A nanobody against a DUF1491 domain-containing protein

The nanobody covers a largely greasy patch on its target, a DUF1491 domain-containing protein from Alphaproteobacteria. The patch is built from a helix near the start of the chain, a helix near its end, and the loose residues at both tips. Hydrophobic side chains dominate, with a few charged and polar groups around them. Every structure here, and every gain, loss or tie in binding, is computed, not measured at the bench.

Target sequence: MSLKAKMIVDIIRWSLERQGIQVYIEHKGDSDAGAIFIKHDKGGGLYDVYHRVNDNNIGKKIQFLKTFKEENLNIFFKKQTDIDGDLWLIEVVSKGFDLHSLFLKQDL

Starting nanobody: QVQLVESGGGLVRPGGSLRLSCAASGSDFGIYAYGWYRQAPGKQRELVARIYIGSIIEYADSVKGRFTISRDNAKNAVYLQMNSLKPEDTAVYYCNAGPVLSAEDEYWGQGTQVTVSS

Here is the predicted structure of the unmutated complex.
Amino acid sequence: MSLKAKMIVDIIRWSLERQGIQVYIEHKGDSDAGAIFIKHDKGGGLYDVYHRVNDNNIGKKIQFLKTFKEENLNIFFKKQTDIDGDLWLIEVVSKGFDLHSLFLKQDL
Amino acid sequence: QVQLVESGGGLVRPGGSLRLSCAASGSDFGIYAYGWYRQAPGKQRELVARIYIGSIIEYADSVKGRFTISRDNAKNAVYLQMNSLKPEDTAVYYCNAGPVLSAEDEYWGQGTQVTVSS
Repeated sequence: MSLKAKMIVDIIRWSLERQGIQVYIEHKGDSDAGAIFIKHDKGGGLYDVYHRVNDNNIGKKIQFLKTFKEENLNIFFKKQTDIDGDLWLIEVVSKGFDLHSLFLKQDL
Repeated sequence: QVQLVESGGGLVRPGGSLRLSCAASGSDFGIYAYGWYRQAPGKQRELVARIYIGSIIEYADSVKGRFTISRDNAKNAVYLQMNSLKPEDTAVYYCNAGPVLSAEDEYWGQGTQVTVSS
């Protein structure tokens, strides 16, 4: 049995905020089954983007998608929200913190 | 560092109940999800229940409706109330502290035996 999308978003947000990492909900999605994207603002106009795959056969569901420059990222998410208006978009702001390894090892 | 000590295991008849306790010690500002796992002889260890920050809870399908996980933050303790026990619930039950989006290590208790038998 899997957690609902809003529960996963809350776990991510509260876990990072407790560590002093700023987290913003940029687009609110469907609470049950909304797809989840995470963008990590690395500074310098660069963003690492992660997508949570909703597949119970995969233990580590959060996967790295791509590093984007800001203008390309805005175009990308515009297209994604046009296709799927129920997606969640979470922004994480942390300079110098190694979020990549944390997301990839997480079993959520 | 986190240390986990389980208690409350034992022998019980089918349909009976047991309450497992896990005392957690060490520094913890809620970076851990706490869970119960079990391992029967010859089988892989499996998740039974996990409780996250904000009392968000996950259950294995095989125990949903029969087992309840809970957490007492003041006592830094985690509990597993097991009702309507079946012979297939027989296993060693382990408490686990798993970090959530943190570089900390995962920690396991020593385990407590639960035996459901006539």

Numbering runs straight along each chain, not by an antibody scheme. On the target, Met7 to Gln19 and Ser101 to Lys105 supply the helical part of the patch; Met1 to Leu3, Gln106 and Leu108 supply the loop part. In the starting nanobody, Tyr52, Ile53 and Ile56 of the second binding loop lie against the first helix and the chain ends. Leu101 of the third loop sits among target Ile12, Leu16, Phe103 and Gln106, and its backbone hydrogen-bonds to Gln19 and Gln106. Each variant below is built on the incumbent, the best design so far.

1. This variant has leucine in place of Gly30, glutamine in place of Ser102 and lysine in place of Ala103. It ranks far lower than the starting design, which remains the incumbent. Gly30 made a backbone hydrogen bond to target Arg18, and Ser102 made one to target Lys105. In the model the nanobody shifts to a different placement, where Leu30 rests on target Gln63 and Leu65 and the other two new residues hold nothing steadily. Ala103 had sat lightly beside target Lys105, so a lysine there would bring two positive charges together, which may help to dislodge the loop.

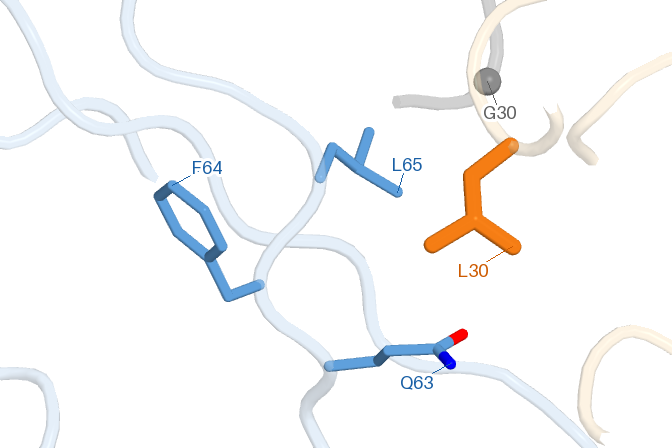
Leucine in place of Gly30, with the old side chain in gray, the new one in orange and target residues Gln63, Phe64 and Leu65 in blue. Only one of the repeated predictions is pictured each time, with dashes for its possible hydrogen bonds; only those that persist from model to model count as bonds in the text.

2. Here glutamate replaces Gly30, asparagine replaces Arg50 and isoleucine replaces Tyr52. Predicted binding is much weaker, and the incumbent stays. Tyr52 had lain against target Leu3, Ile11 and Leu108, while Arg50 only grazed target Asp107. The model finds no reliable placement for the variant, so its new contacts cannot be read. Losing the broad aromatic ring of Tyr52 is one plausible contributor among the three replacements.

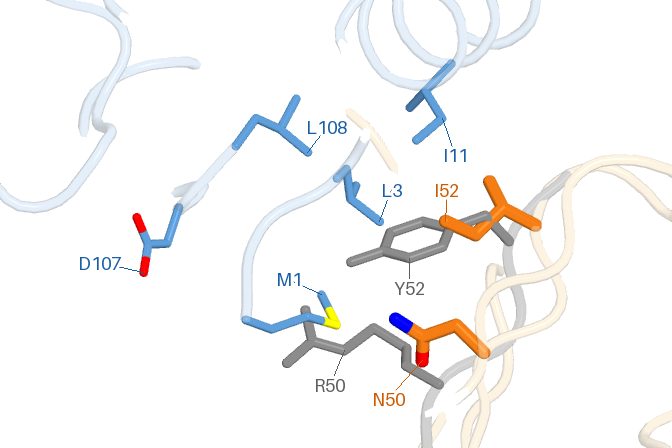
Isoleucine in place of Tyr52 and asparagine in place of Arg50, near target Leu3, Ile11, Asp107 and Leu108.

3. The replacements are aspartate for Phe29, tryptophan for Ile53 and serine for Val100. Computed binding goes down sharply, so the starting design is still the incumbent. Phe29 had no steady contact with the target, but Ile53 packed against target Trp14 and Arg18, and Val100 against target Ser15. No trustworthy pose emerges to show what the new residues do. Tryptophan is much larger than isoleucine and may not fit, though the trial cannot separate it from its companions.

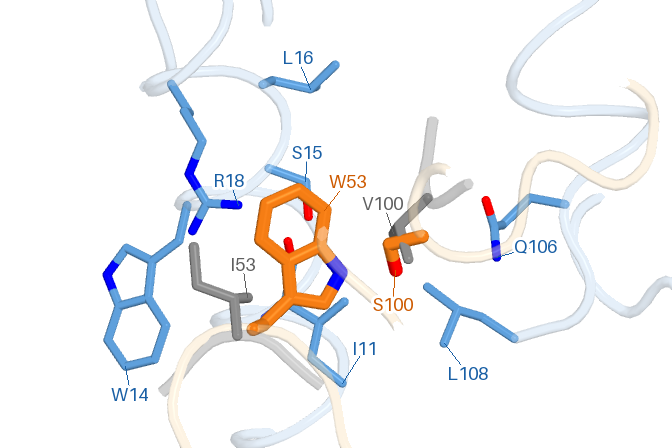
Tryptophan in place of Ile53 and serine in place of Val100, laid onto the earlier pose near target Trp14, Ser15 and Arg18.

4. This variant puts leucine in place of Pro99 and isoleucine in place of Val100. It ranks higher than the starting design and becomes the incumbent, so both replacements are carried forward. Pro99 had merely brushed target Gln106, whereas Leu99 lies against target Arg18. Ile100 keeps the contact with target Ser15 and adds Ile11 and Gln106. The Gly30 hydrogen bond to Arg18 disappears, yet the extra hydrophobic surface in the third loop probably outweighs it.

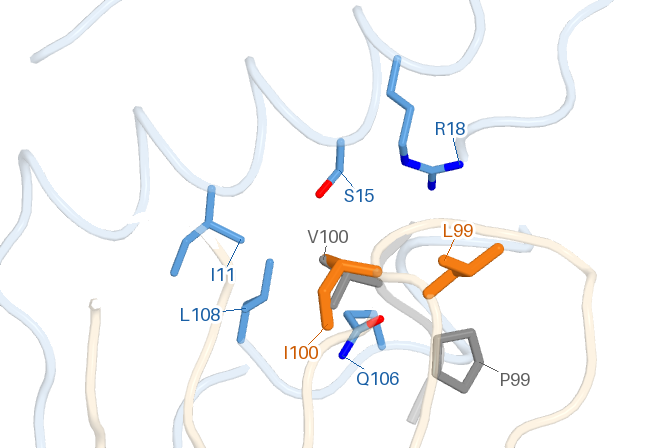
Leucine in place of Pro99 and isoleucine in place of Val100, near target Ile11, Ser15, Arg18 and Gln106.

5. Glutamate replaces Arg50, alanine replaces Gly54 and glutamate replaces Leu101. The set is expected to reduce affinity severely, and the incumbent is kept. Leu101 had been surrounded by target Ile12, Ser15, Leu16, Leu102, Phe103 and Gln106; Arg50 and Gly54 had only light contacts, with target Asp107 and Trp14. The variant has no dependable pose. A charged side chain is a poor match for the greasy surroundings of position 101, which likely accounts for part of the loss.

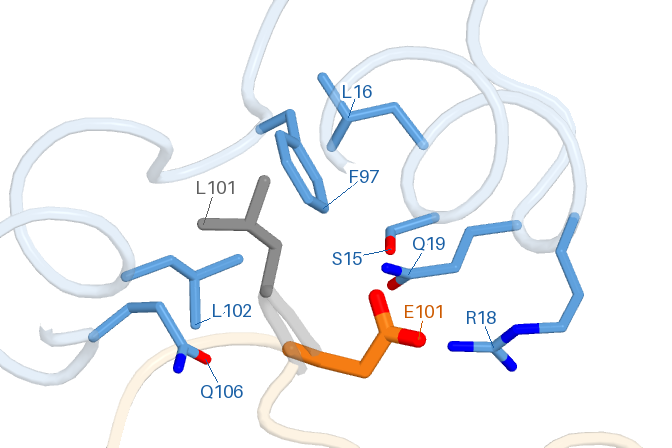
Glutamate in place of Leu101, laid onto the earlier pose near target Leu16, Gln19, Leu102 and Gln106.

6. Leucine takes the place of Gly54 and of Glu58, and glutamine takes the place of Gly98. Predicted binding is stronger, and the variant is the new incumbent with all three replacements. Leu54 now packs against target Asp10 and Trp14, where glycine barely reached. Leu58 keeps Met1 and Leu3 and adds Ser2, and Gln98 gains a contact with target Gln106. Uncharged leucine suits the hydrophobic Met1 and Leu3 better than glutamate, a likely but not isolated source of the gain.

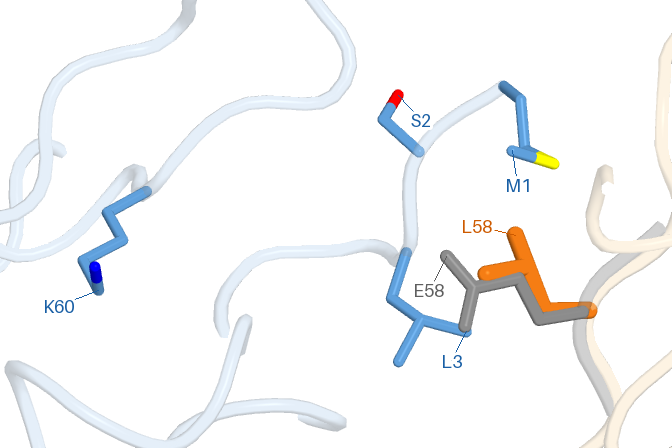
Leucine in place of Glu58, near target Met1, Ser2, Leu3 and Lys60.

7. The replacements are threonine for Gln98, phenylalanine for Ile100 and glutamine for Leu101. This variant ranks far lower, leaving the incumbent in place. Gln98 had touched target Gln106, Ile100 had packed on Ile11, Ser15 and Leu108, and Leu101 had filled the space between the two helices. With no settled pose, the new contacts are unknown. Glutamine is polar where Leu101 met mostly greasy neighbors, and that mismatch may contribute.

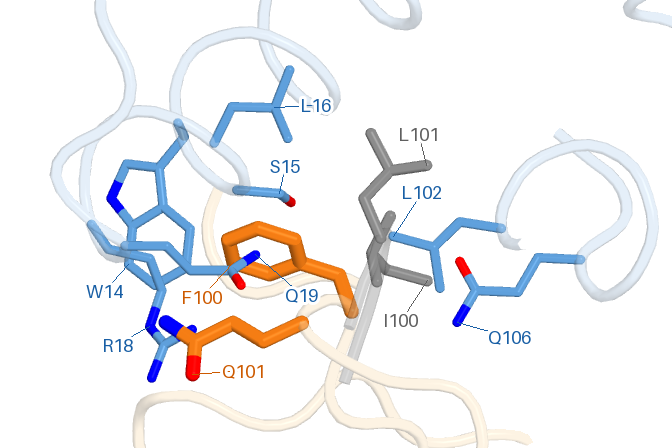
Glutamine in place of Leu101 and phenylalanine in place of Ile100, laid onto the earlier pose near target Ser15, Leu16, Gln19 and Gln106.

8. Valine replaces Ile31, phenylalanine replaces Tyr52 and proline returns in place of Leu99. Computed binding drops by a large margin, and the incumbent stands. Val31 packs against target Arg18 instead of Trp14. Phe52 holds on to Leu3 and Ile11 and even adds Leu108, while Pro99 loses the backbone hydrogen bond that Leu99 made to Gln106. These shifts look too small to explain so large a drop.

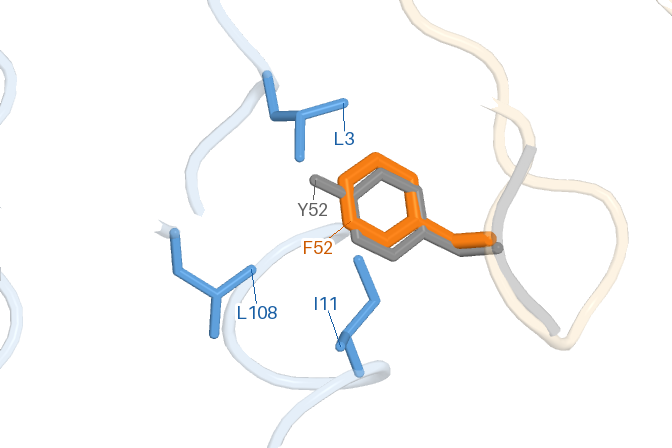
Phenylalanine in place of Tyr52, near target Leu3, Ile11 and Leu108.

9. This variant carries arginine in place of Tyr59, glycine in place of Ser102 and arginine in place of Glu104. Its predicted binding is far weaker, so nothing is carried forward. Arg59 touches target Met1 as lightly as tyrosine did. Gly102 loses the backbone hydrogen bond to Gln106, and Arg104 sits beside target Lys105 where glutamate had been. Two positive charges side by side should repel, which may explain some of the loss.

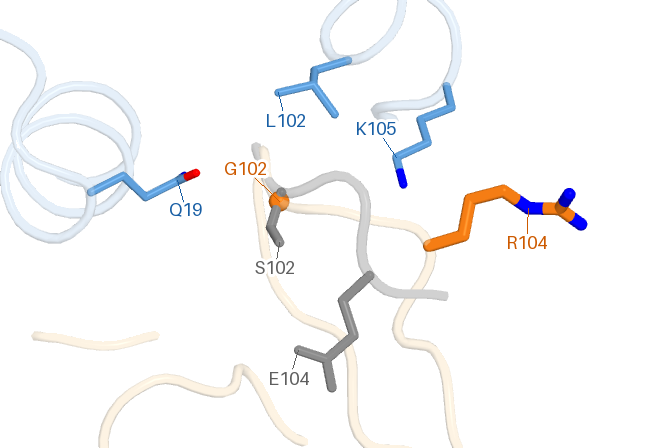
Glycine in place of Ser102 and arginine in place of Glu104, near target Gln19, Leu102 and Lys105.

10. Valine stands in place of Ile53 and leucine in place of Ala103. The variant ranks level with the incumbent, which is retained. Val53 keeps target Trp14 but gives up Ile11. Leu103 packs on target Leu102, while the backbone hydrogen bond that Ala103 made to Lys105 is lost. The small losses and gains seem to cancel.

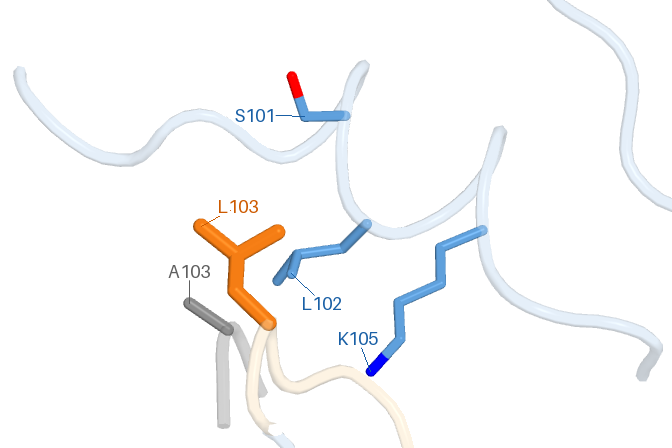
Leucine in place of Ala103, near target Ser101, Leu102 and Lys105.

11. Tryptophan replaces both Ile31 and Leu99, and asparagine replaces Ser102. The combination is expected to reduce affinity greatly, and the incumbent holds its place. Ile31 had packed on target Trp14, while Leu99 and Ser102 had each made a backbone hydrogen bond to Gln106. The model offers no firm pose for the variant. Two much bulkier side chains may crowd the interface, but which replacement does the harm is unclear.

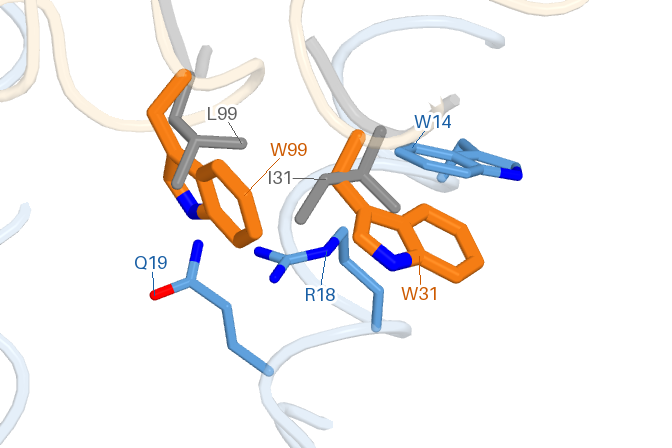
Tryptophan in place of Ile31 and of Leu99, laid onto the earlier pose near target Trp14, Arg18 and Gln19.

12. Alanine replaces Ile31, valine replaces Tyr52 and leucine replaces Ile56. Compared with the same incumbent, this variant ranks far lower and is dropped. Ile31 had covered target Trp14, Tyr52 had covered Leu3 and Ile11, and Ile56 had packed on Leu3, Met7 and Ile11. No reliable pose shows what takes over. Alanine and valine are smaller than the residues they replace, so lost hydrophobic cover is a reasonable suspect.

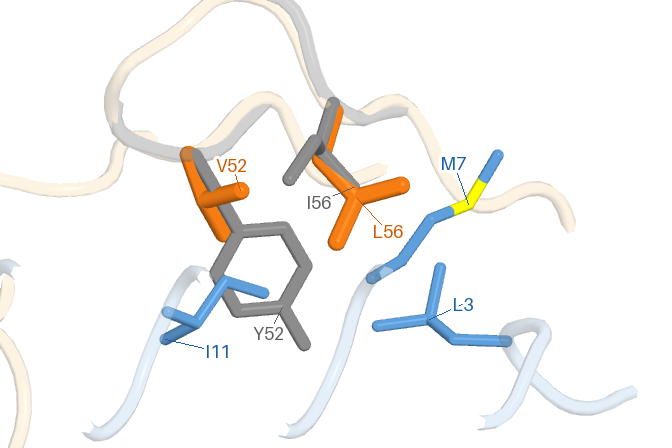
Leucine in place of Ile56 and valine in place of Tyr52, laid onto the earlier pose near target Leu3, Met7 and Ile11.

13. Leucine replaces Ala103 and aspartate replaces Glu106. Predicted binding is essentially unchanged, and the incumbent stays. Leu103 packs on target Ser101 and Leu102 but forgoes the backbone hydrogen bond to Lys105. Asp106 only skims Lys105, where glutamate had no steady contact. Added greasy contact and a lost hydrogen bond may roughly balance.

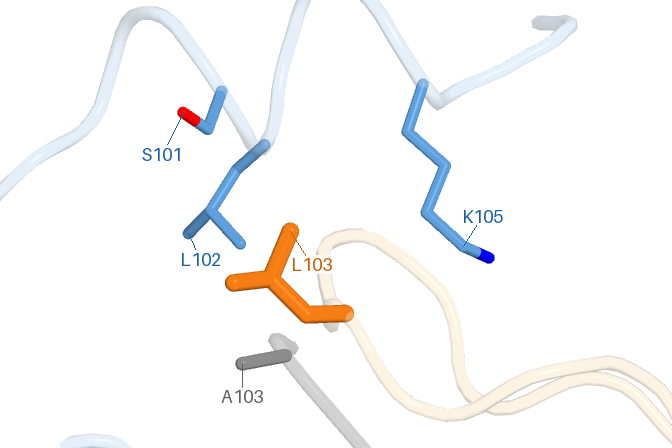
Leucine in place of Ala103, near target Ser101, Leu102 and Lys105.

14. Valine replaces Ile53 and threonine replaces Ile57. Computed binding neither rises nor falls noticeably, so the incumbent is unchanged. Val53 keeps its contact with target Trp14 and loses the one with Ile11. Thr57, like the isoleucine before it, has only a light touch on Leu3. With so little contact at stake, a neutral result is unsurprising.

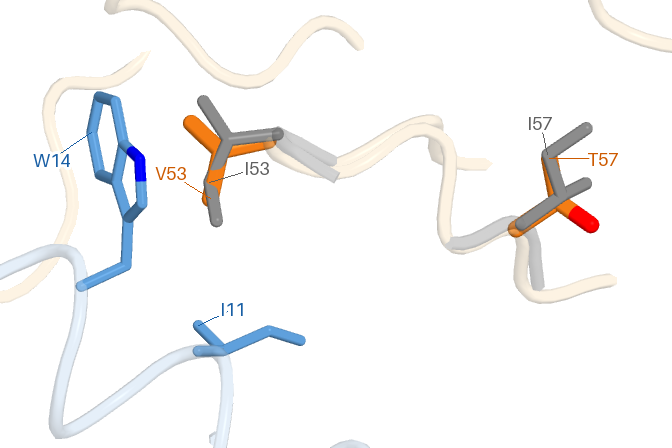
Valine in place of Ile53 and threonine in place of Ile57, near target Ile11 and Trp14.

15. The replacements are valine for Ile53, leucine for Ala103 and proline for Asp105. The variant is expected to enhance affinity and becomes the incumbent, with all three carried forward. Val53 stays on target Trp14, and Leu103 packs on Ser101 and Leu102. Asp105 had formed a salt bridge with target Lys105, which Pro105 only grazes. The first two replacements alone were neutral in variant 10, so the proline appears to make the difference, although the contacts do not show why.

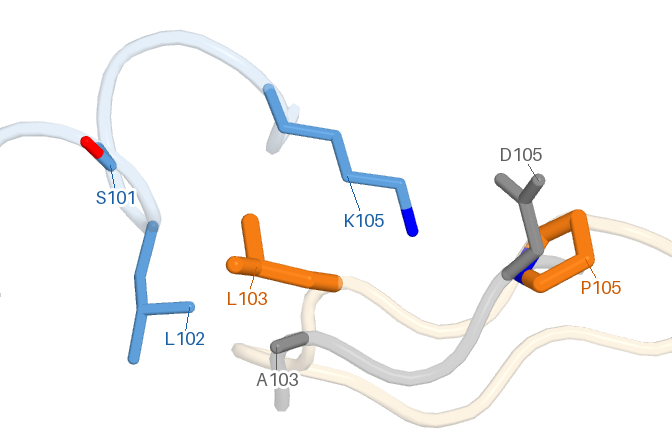
Leucine in place of Ala103 and proline in place of Asp105, near target Ser101, Leu102 and Lys105.

16. Valine replaces Ile56 and phenylalanine replaces Leu101. This variant ranks lower than the new incumbent, which is kept. Val56 still meets target Leu3, Met7 and Ile11. Phe101 retains every contact of the leucine, including both backbone hydrogen bonds, and adds Ile62 and Leu108. More contact does not bring a better result here; the larger ring may be a tight fit, but the contacts do not settle it.

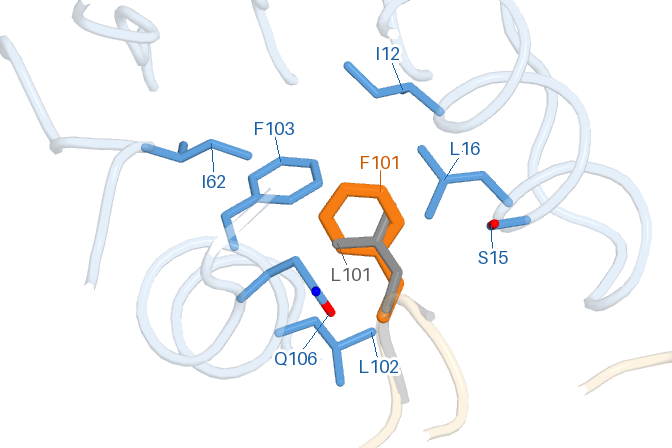
Phenylalanine in place of Leu101, near target Ile12, Leu16, Ile62, Leu102 and Phe103.

17. Tryptophan replaces Leu54 and aspartate replaces Leu103. Predicted binding is far weaker, and the incumbent remains. Trp54 keeps target Asp10 and Trp14 and adds Ile11, so no contact is lost there. Asp103 no longer packs on Ser101 and Leu102, and only lightly meets Leu102 and Lys105. Swapping a greasy side chain for a charged one beside Leu102 is a likely part of the problem.

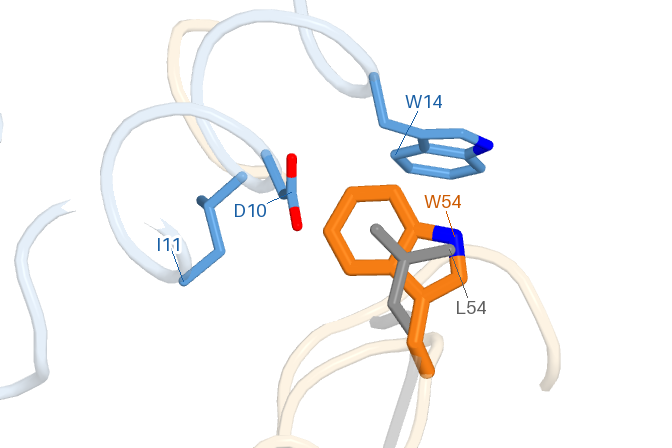
Tryptophan in place of Leu54, near target Asp10, Ile11 and Trp14.

The best design overall is therefore variant 15, which ranks far above the starting nanobody in the predictions.

Final nanobody: QVQLVESGGGLVRPGGSLRLSCAASGSDFGIYAYGWYRQAPGKQRELVARIYVLSIILYADSVKGRFTISRDNAKNAVYLQMNSLKPEDTAVYYCNAQLILSLEPEYWGQGTQVTVSS

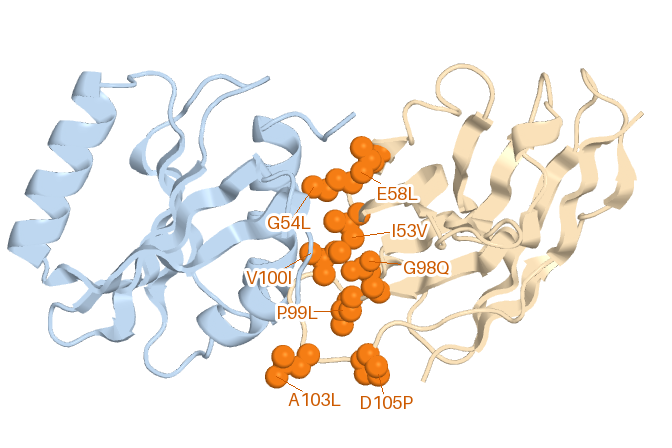
The whole final complex, with the target in pale blue, the nanobody in pale orange and the side chains that differ from the start as orange spheres.

What this target wants from a binder

The predictions favor a hydrophobic face with a few well-placed hydrogen bonds. Leu101 is the center of the third loop: it packs between the target's two helices, and its backbone bonds to Gln19 and Gln106. Glutamate, glutamine and phenylalanine there all appear in variants that rank lower, so a medium-sized greasy side chain looks safest. Beside it, Leu99 and Ile100 came in together with a predicted gain and are worth keeping as a pair.

In the second loop, leucine at 54 and 58 covers Trp14 and the start of the target chain, and both arrived with Gln98 in a trio that ranked higher. Position 53 tolerates isoleucine or valine. Tyr52 and Ile56, along with Ile31 in the first loop, are best left alone: every variant that changes them ranks lower, though always with other replacements present.

Near Lys105, Ser102 and Glu104 are also best kept, since the variants that alter them fare badly in the predictions. Position 103 accepts alanine or leucine, while lysine and aspartate there occur only in variants that rank far lower. Proline at 105 has the clearest individual support, even without a contact to explain it.

What to avoid, as far as the predictions go, is charge or strong polarity at 101 and added positive charge near Lys105. Nor does a bigger side chain with more contacts reliably improve predicted binding, as the phenylalanine at 101 suggests. Where replacements were made together, these remain cautions rather than proven rules.